The target was an archaeal cyclophilin TM1367-like domain-containing protein, with the sequence: MNVYRVSNVEQLVRVIIDNKQLKVKLLREKNPIVCERFMSILPLEGTALTRNSEIFFIIPHSLGRGKLTNEVKAGDVAYWPMENSISFFYNDSKTQGNVIIFGKIIDGLEQIRGLTGVFTIRVEKIS

The starting design was a minibinder of 79 residues: NELEKFIRLANELLELLNKTLSKMRRKGSPKASKKSIKALIGYAYWMFDEVEKDPSKTPLYINVAEKLIEEQKKIEKKV

Co-folded model of the target and the binder:
Amino acid sequence: MNVYRVSNVEQLVRVIIDNKQLKVKLLREKNPIVCERFMSILPLEGTALTRNSEIFFIIPHSLGRGKLTNEVKAGDVAYWPMENSISFFYNDSKTQGNVIIFGKIIDGLEQIRGLTGVFTIRVEKIS
Amino acid sequence: NELEKFIRLANELLELLNKTLSKMRRKGSPKASKKSIKALIGYAYWMFDEVEKDPSKTPLYINVAEKLIEEQKKIEKKV
Repeated sequence: MNVYRVSNVEQLVRVIIDNKQLKVKLLREKNPIVCERFMSILPLEGTALTRNSEIFFIIPHSLGRGKLTNEVKAGDVAYWPMENSISFFYNDSKTQGNVIIFGKIIDGLEQIRGLTGVFTIRVEKIS
Repeated sequence: NELEKFIRLANELLELLNKTLSKMRRKGSPKASKKSIKALIGYAYWMFDEVEKDPSKTPLYINVAEKLIEEQKKIEKKV
């Protein structure tokens, strides 16, 4: 193995929504700037809210630019540039406005499906 | 009744958010901070729409509004 290959490092984060834990894999190849900026502001704490088929929380940071889309799938983790918020989608849907998909829930998705209300959220690096 | 309580809380939240946004504009706060407040204003209107569509959700959105007011008071104080 060549020790100078840095592009294969998997970036994983833990998301804790009240007592539920999710594991999220960052999609560096898809949106590297948003992924890098997201990692640089961890750990995060906040208040998560629900709307439509998503749990989201607002962050006091810009995560930059990336590939915009209005189509999401269950398990997508996305950044809303117009809001500075992060969403965890639990159903396939079309969004009202554009998002930048930068992560995928690889564990815990079924724990959040159908949740409604207001929650405490924490996001931390897995190290 | 629950509907009257929700309307009062949602309007209190909107008043607090607009106060915070005005203060941020006067103090030259970062765009990201103002954008976050605008997003919450939009969410407050979304809650009005949700309660109108399905009044049985009113207790849920009372709880959400109460929590958001608590958090937003802290933010406004720091601006």

The site combined target strand residues, including Thr47, Leu49, Phe56, Ile58 and Val118, with loops around His61, Glu83 and Gly117. The binder faced it with its second and third helices. All structures described here, and every gain or loss of binding, were computed rather than measured. Each mutant was made from the best design so far and compared with it.

The first mutant combined tryptophan 46 to asparagine with leucine 60 to phenylalanine, which amounted to a large predicted loss for binding. Binder Trp46, on the second helix, had rested against target Arg51, and binder Leu60, on the third, against target Thr116. The mutant could not be placed reliably on the target, and the two mutations could not be told apart.

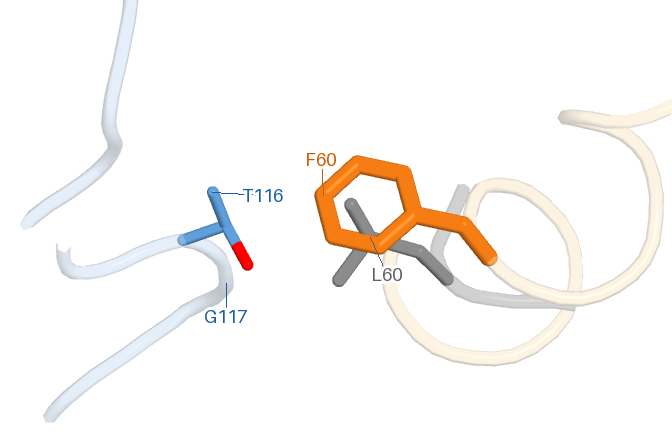
Leucine 60 to phenylalanine near target Thr116 and Gly117, with the old side chain in gray, the new one in orange and target residues in blue. In every panel, a dashed line is a polar contact in that particular model; some don't hold up in repeat predictions, and the text doesn't count them.

For alanine 32 to asparagine with tyrosine 43 to serine, binding was expected to fall sharply. Both lay on the binder's second helix, where Ala32 had touched target His61, while Tyr43 had covered target Leu49 and Phe56 and hydrogen-bonded to the backbone of Thr50. No dependable complex emerged. Serine has neither the ring nor the reach of tyrosine, although Asn32 may also have contributed.

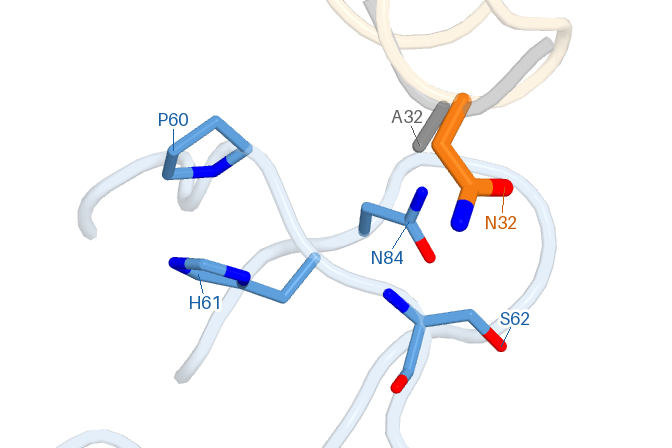
Alanine 32 to asparagine, overlaid on the earlier pose, near target Pro60, His61, Ser62 and Asn84.

With serine 36 to valine, predicted binding went down. Binder Ser36, on the second helix, had formed a hydrogen bond to the backbone of target Ile59. Valine, which has no hydroxyl, instead lay against target Ile58 and Pro60, and binder Ala32 lost touch with target His61. The new nonpolar contact apparently did not repay the lost bond.

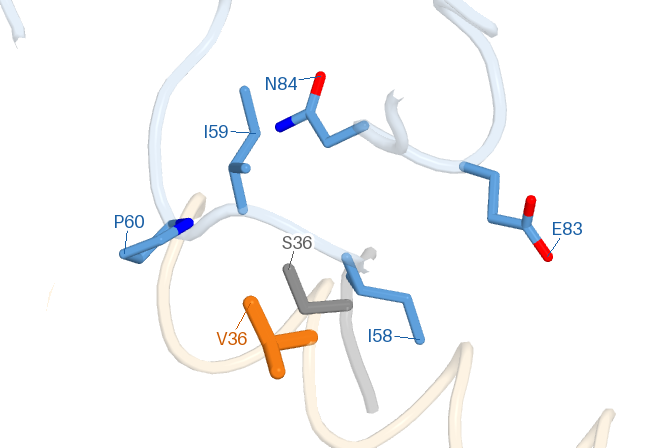
Serine 36 to valine beside target Ile58, Ile59 and Pro60.

Judged against the best design so far, serine 36 to arginine with leucine 60 to phenylalanine greatly diminished modelled binding. Binder Arg36 leaned on target Ile58 but, like valine, gave up the bond to Ile59. Binder Phe60 retained target Thr116 and extended to Gly117. The repeated loss of that bond suggested a need for a small polar residue at position 36, though the share due to Phe60 was unknown.

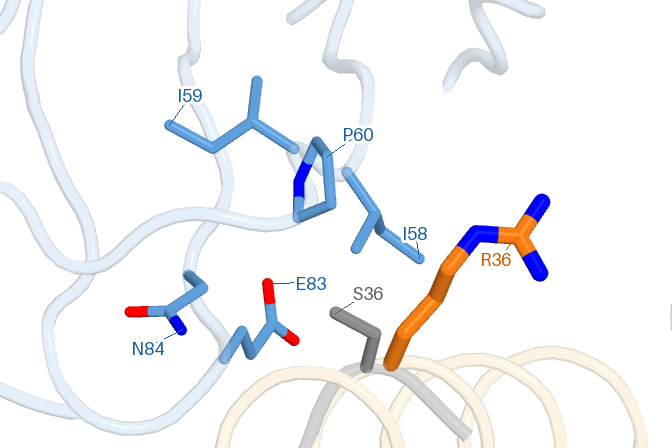
Serine 36 to arginine beside target Ile58, Ile59 and Glu83.

In the presence of tyrosine 43 to lysine, predicted binding appeared severely weakened. This mutation alone was enough to leave the binder without a credible pose. A flexible, charged chain is probably a poor substitute for a ring that both covers the target's hydrophobic Leu49 and Phe56 and presents a hydroxyl to its backbone.

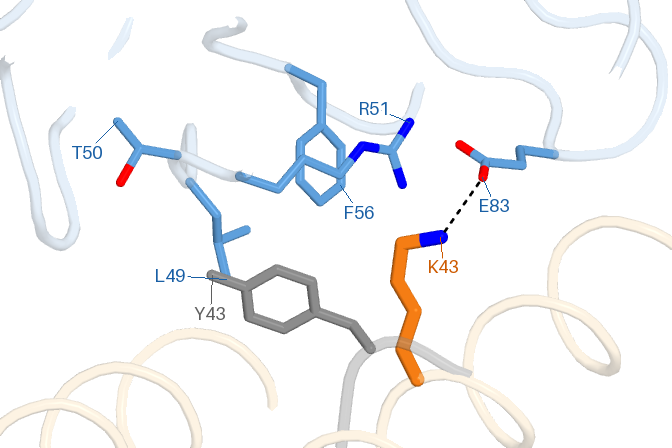
Tyrosine 43 to lysine among target Leu49, Thr50, Arg51 and Phe56.

Leucine 68 to alanine represented a large loss for computed binding. Binder Leu68, on the third helix, had packed against target Leu49, whereas alanine made no lasting contact. Elsewhere, binder Ser36 replaced Ala39 against target Ile58, and binder Glu71 settled on target Thr47. These adjustments did not compensate, suggesting that Leu49 needed a hydrophobic partner long enough to reach it.

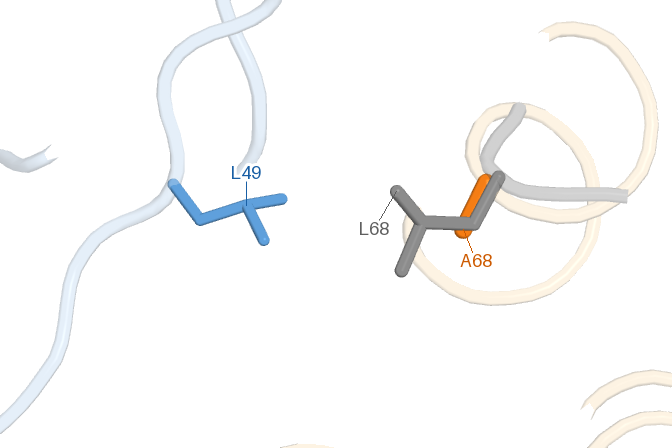
Leucine 68 to alanine opposite target Leu49.

For serine 22 to lysine with glutamate 71 to tyrosine, the model expected binding to fall. Binder position 22, on the first helix, had no persistent contact with the target in either form. Position 71, on the third helix, only grazed target Thr47, both before and after. The contacts therefore did not explain the decline.

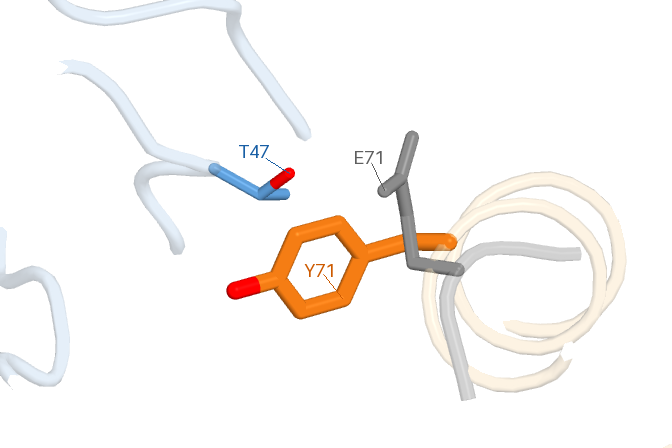
Glutamate 71 to tyrosine near target Thr47.

With leucine 68 to glutamate, predicted binding dropped steeply. The binder's contact with target Leu49 gave way to a complex too uncertain to interpret. Glutamate restored the length that alanine lacked, but its carboxylate is costly to bury against a leucine, so the position seemed to require nonpolar character as well as reach.

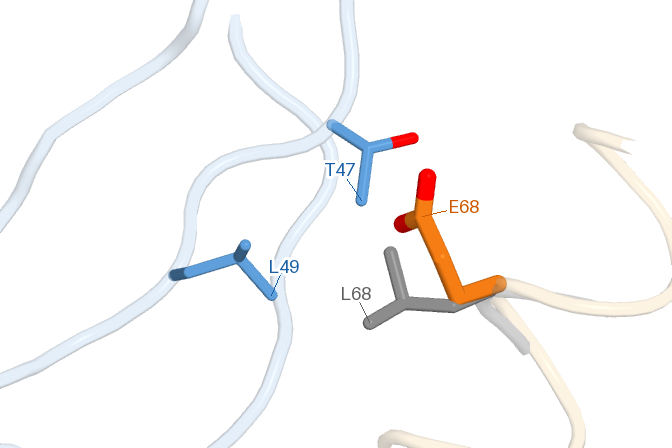
Leucine 68 to glutamate, overlaid on the earlier pose, near target Thr47 and Leu49.

Relative to the best design so far, alanine 32 to arginine with leucine 68 to lysine conferred much poorer modelled binding. Long, positively charged chains replaced the binder's nonpolar contacts with target His61 and Leu49, and no reliable pose was found. The result agreed with a hydrophobic requirement at position 68, but left the effect of Arg32 unresolved.

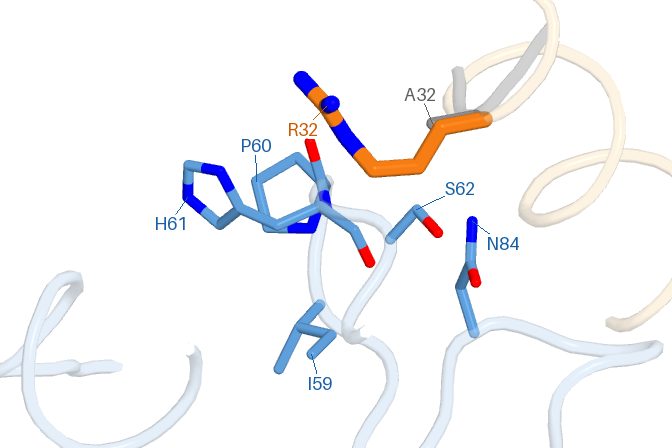
Alanine 32 to arginine, overlaid on the earlier pose, near target Pro60, His61 and Ser62.

When lysine 67 to leucine was paired with glutamate 71 to aspartate, predicted binding appeared greatly reduced. On the binder's third helix, Leu67 kept the contact that lysine had made with target Val118, and Asp71 gained a hydrogen bond to target Thr47. However, binder Leu60 came away from target Thr116. A small shift of the helix may have outweighed the new bond.

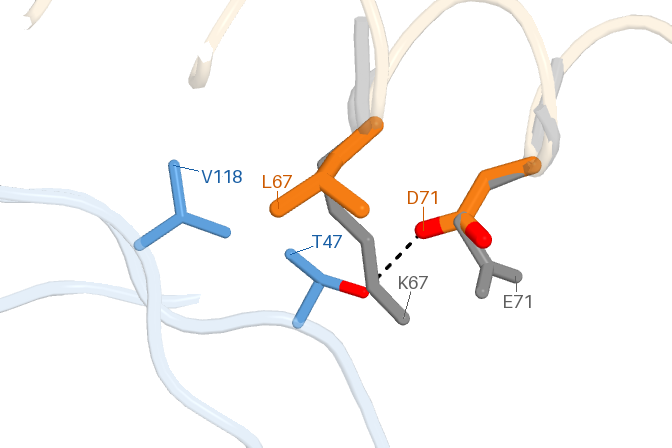
Lysine 67 to leucine and glutamate 71 to aspartate, with target Val118 and Thr47.

Lysine 35 to asparagine together with lysine 67 to isoleucine was, by prediction, a major loss for binding. Binder Lys35, on the second helix, had stretched along target Met82, Glu83 and Asn84 and hydrogen-bonded to the backbone of Pro81. The shorter asparagine engaged only Met82, by packing and a bond to its backbone. Binder Ile67 had no stable contact with target Val118, and the links from binder Ala32 to target His61 and binder Ser36 to target Ile59 also disappeared. Both mutations reduced reach, and either could have been responsible.

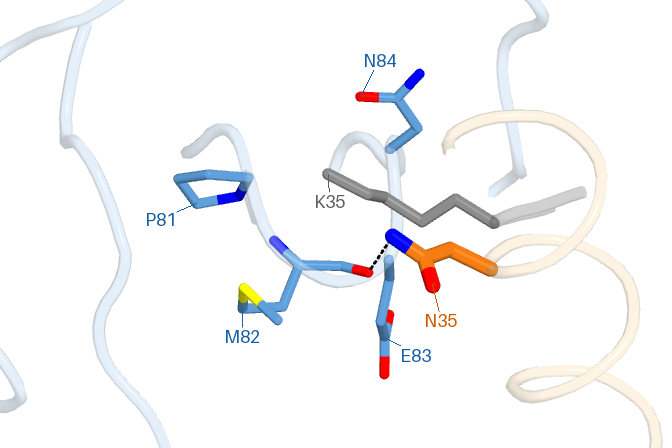
Lysine 35 to asparagine along target Pro81, Met82, Glu83 and Asn84.

For lysine 35 to arginine with leucine 40 to valine, binding was expected to decline. Binder Arg35 preserved the bond to target Pro81 and the contact with Met82, but not those with Glu83 and Asn84. Further along the helix, Val40 scarcely reached target Ile58, against which leucine had packed. Binder Ala39 also left Ile58, and binder Ala32 left target His61. Although both mutations were conservative, together they seemed to loosen the second helix.

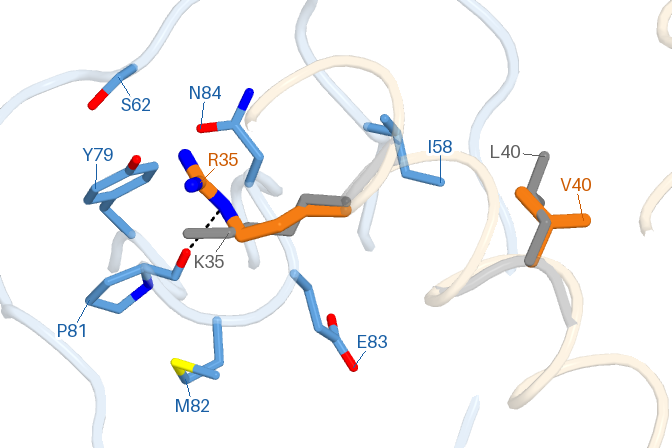
Lysine 35 to arginine and leucine 40 to valine, with target Ile58 and Pro81 to Asn84.

With alanine 39 to aspartate, computed binding went down heavily. Binder Ala39, on the second helix, had fitted against target Ile58 and Glu83, and the mutant had no trustworthy pose. Aspartate probably crowded this space while bringing a negative charge next to both a hydrophobic side chain and another carboxylate.

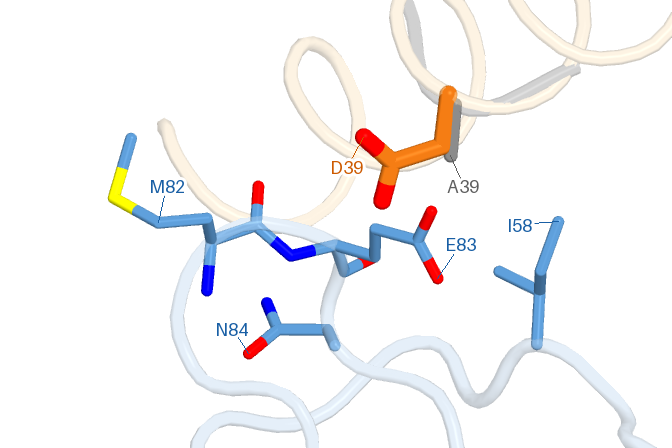
Alanine 39 to aspartate, overlaid on the earlier pose, near target Ile58 and Glu83.

Compared with the best design so far, tryptophan 46 to histidine with leucine 60 to tyrosine gave far weaker predicted binding. The binder's ring facing target Arg51 became smaller, its side chain facing target Thr116 became bulkier, and the complex could not be modelled with confidence. Every mutant with an aromatic residue at position 60 had fared badly, but each carried another mutation.

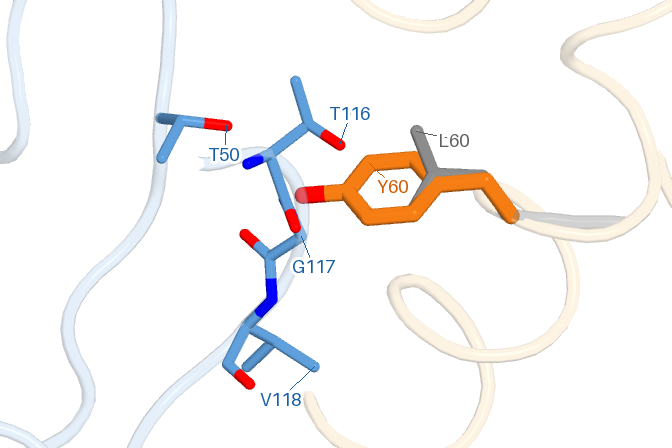
Leucine 60 to tyrosine, overlaid on the earlier pose, near target Thr116, Gly117 and Val118.

In the presence of tryptophan 46 to tyrosine, predicted binding appeared enhanced. Binder Tyr46 still lay against target Arg51 and added a hydrogen bond to the backbone of target Asn52. The gain came despite binder Ala32 losing target His61, and binder Lys35 losing target Met82 and Glu83. Tyrosine presumably kept an aromatic face for the arginine while placing a hydroxyl within reach of the loop. This mutant became the best design so far, and Tyr46 was carried forward.

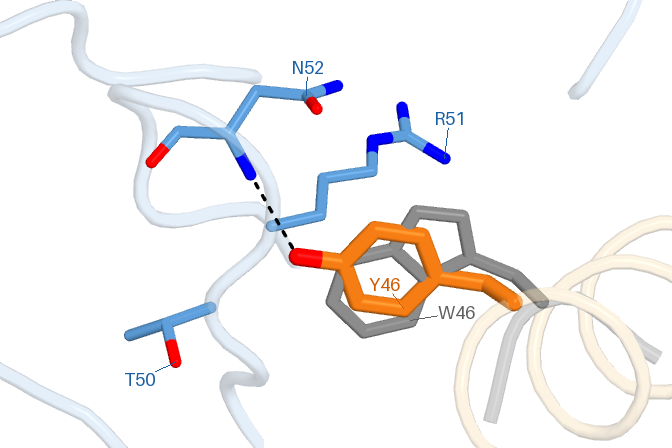
Tryptophan 46 to tyrosine beside target Thr50, Arg51 and Asn52.

Tyrosine 43 to glutamine with glutamate 71 to glycine amounted to a large predicted loss for binding. Binder Tyr43 had been packing against target Leu49, Thr50 and Phe56 and bonding to the Thr50 backbone, while binder Glu71 only brushed target Thr47. As with every other replacement of Tyr43, no convincing pose remained. Glutamine can form hydrogen bonds but offers no ring, and glycine may also have destabilized the third helix.

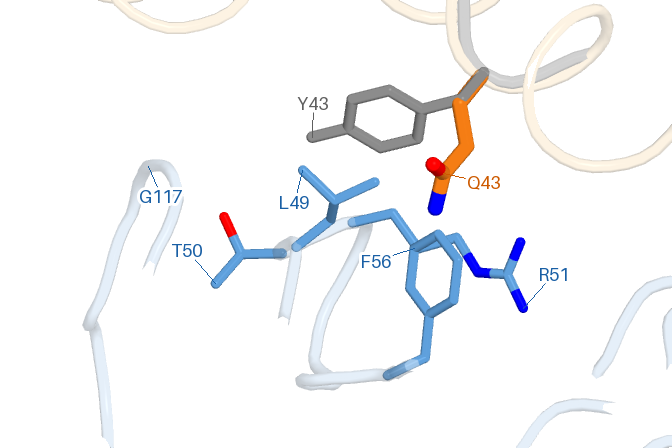
Tyrosine 43 to glutamine, overlaid on the earlier pose, among target Leu49, Thr50 and Phe56.

For lysine 67 to leucine with glutamate 71 to lysine, the model expected binding to weaken. Binder Leu67 again held target Val118, binder Lys71 both packed against and hydrogen-bonded to target Thr47, and binder Ala39 regained contact with target Ile58. These added contacts did not account for the outcome. As with Asp71, a bond to Thr47 brought no net benefit alongside Leu67.

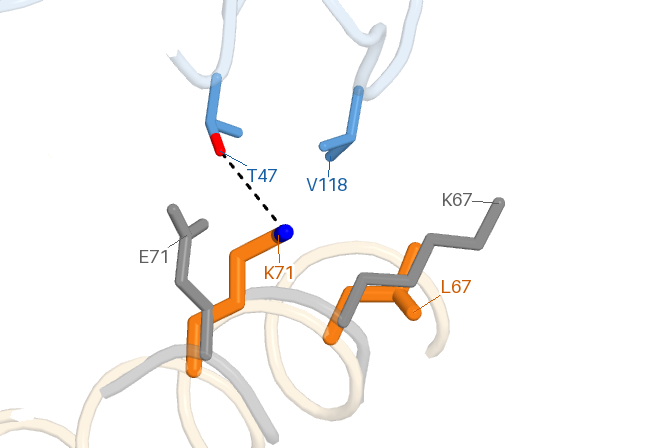
Lysine 67 to leucine and glutamate 71 to lysine, with target Val118 and Thr47.

With lysine 67 to glutamate, predicted binding went down. Binder Glu67 still touched target Val118, and binder Ala39 returned to target Ile58, so packing offered no explanation. Since the mutants carrying leucine or isoleucine here had also declined, lysine's positive charge or long, flexible chain may have mattered, either to the interface or to the binder's own helix.

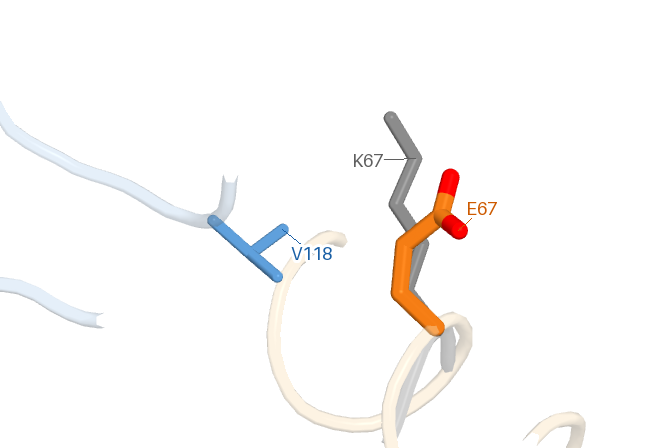
Lysine 67 to glutamate beside target Val118.

Judged against the best design so far, glutamate 2 to leucine with glutamine 72 to valine improved modelled binding. Neither binder position, on the first and third helices respectively, had a sustained contact with the target before or after. Yet binder Ala32 now met target Ser62 and Asn84, and binder Lys35 recovered target Met82. The effect was probably indirect, perhaps through the seating of the helices, and could not be assigned to either mutation. Both were retained.

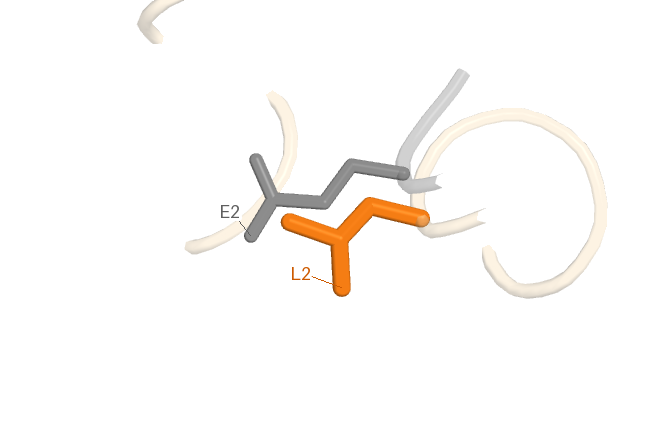
Glutamate 2 to leucine, with no target residue near enough to be drawn.

That mutant was the best design overall. It differed from the start by Leu2, Tyr46 and Val72, had a confidently modelled interface, and was predicted to bind far better. Its sequence was: NLLEKFIRLANELLELLNKTLSKMRRKGSPKASKKSIKALIGYAYYMFDEVEKDPSKTPLYINVAEKLIEEVKKIEKKV

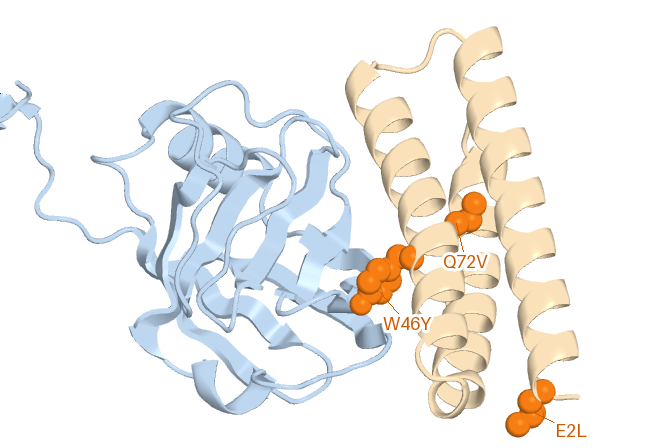
The final complex, with the target in pale blue, the binder in pale orange and the side chains that differ from the start as orange spheres.

Taken together, the predictions favored a hydrophobic core flanked by hydrogen bonds to the target's backbone. Target Leu49 and Phe56 called for an aromatic ring at binder position 43, where tyrosine also bonded to Thr50, and Leu49 for a full-sized nonpolar partner such as leucine at position 68. Tyrosine was preferred at binder position 46, pairing a ring against target Arg51 with a bond to Asn52. Binder position 36 favored a small hydroxyl side chain, and in the final model Ser36 bonded to the backbones of target Ile59, Glu83 and Asn84. Binder position 39, beside target Glu83, was best left small and uncharged, and lysine was preferred to glutamate at position 67, against target Val118.

The evidence was less direct for binder Ala32, Lys35, Leu40 and Leu60, which were mutated only in pairs, and for Val64, which was never mutated. In the final model, Ala32 and Lys35 engaged the target around Ser62 and Pro81 to Asn84, Leu40 covered Ile58, and Leu60 and Val64 lined Thr116 to Val118. The predictions argued most clearly against introducing charge at binder positions 39, 43 or 68, shortening Leu68, or trading the hydroxyl of Ser36 for bulk, and they gave no support to pursuing extra contacts with target Thr47.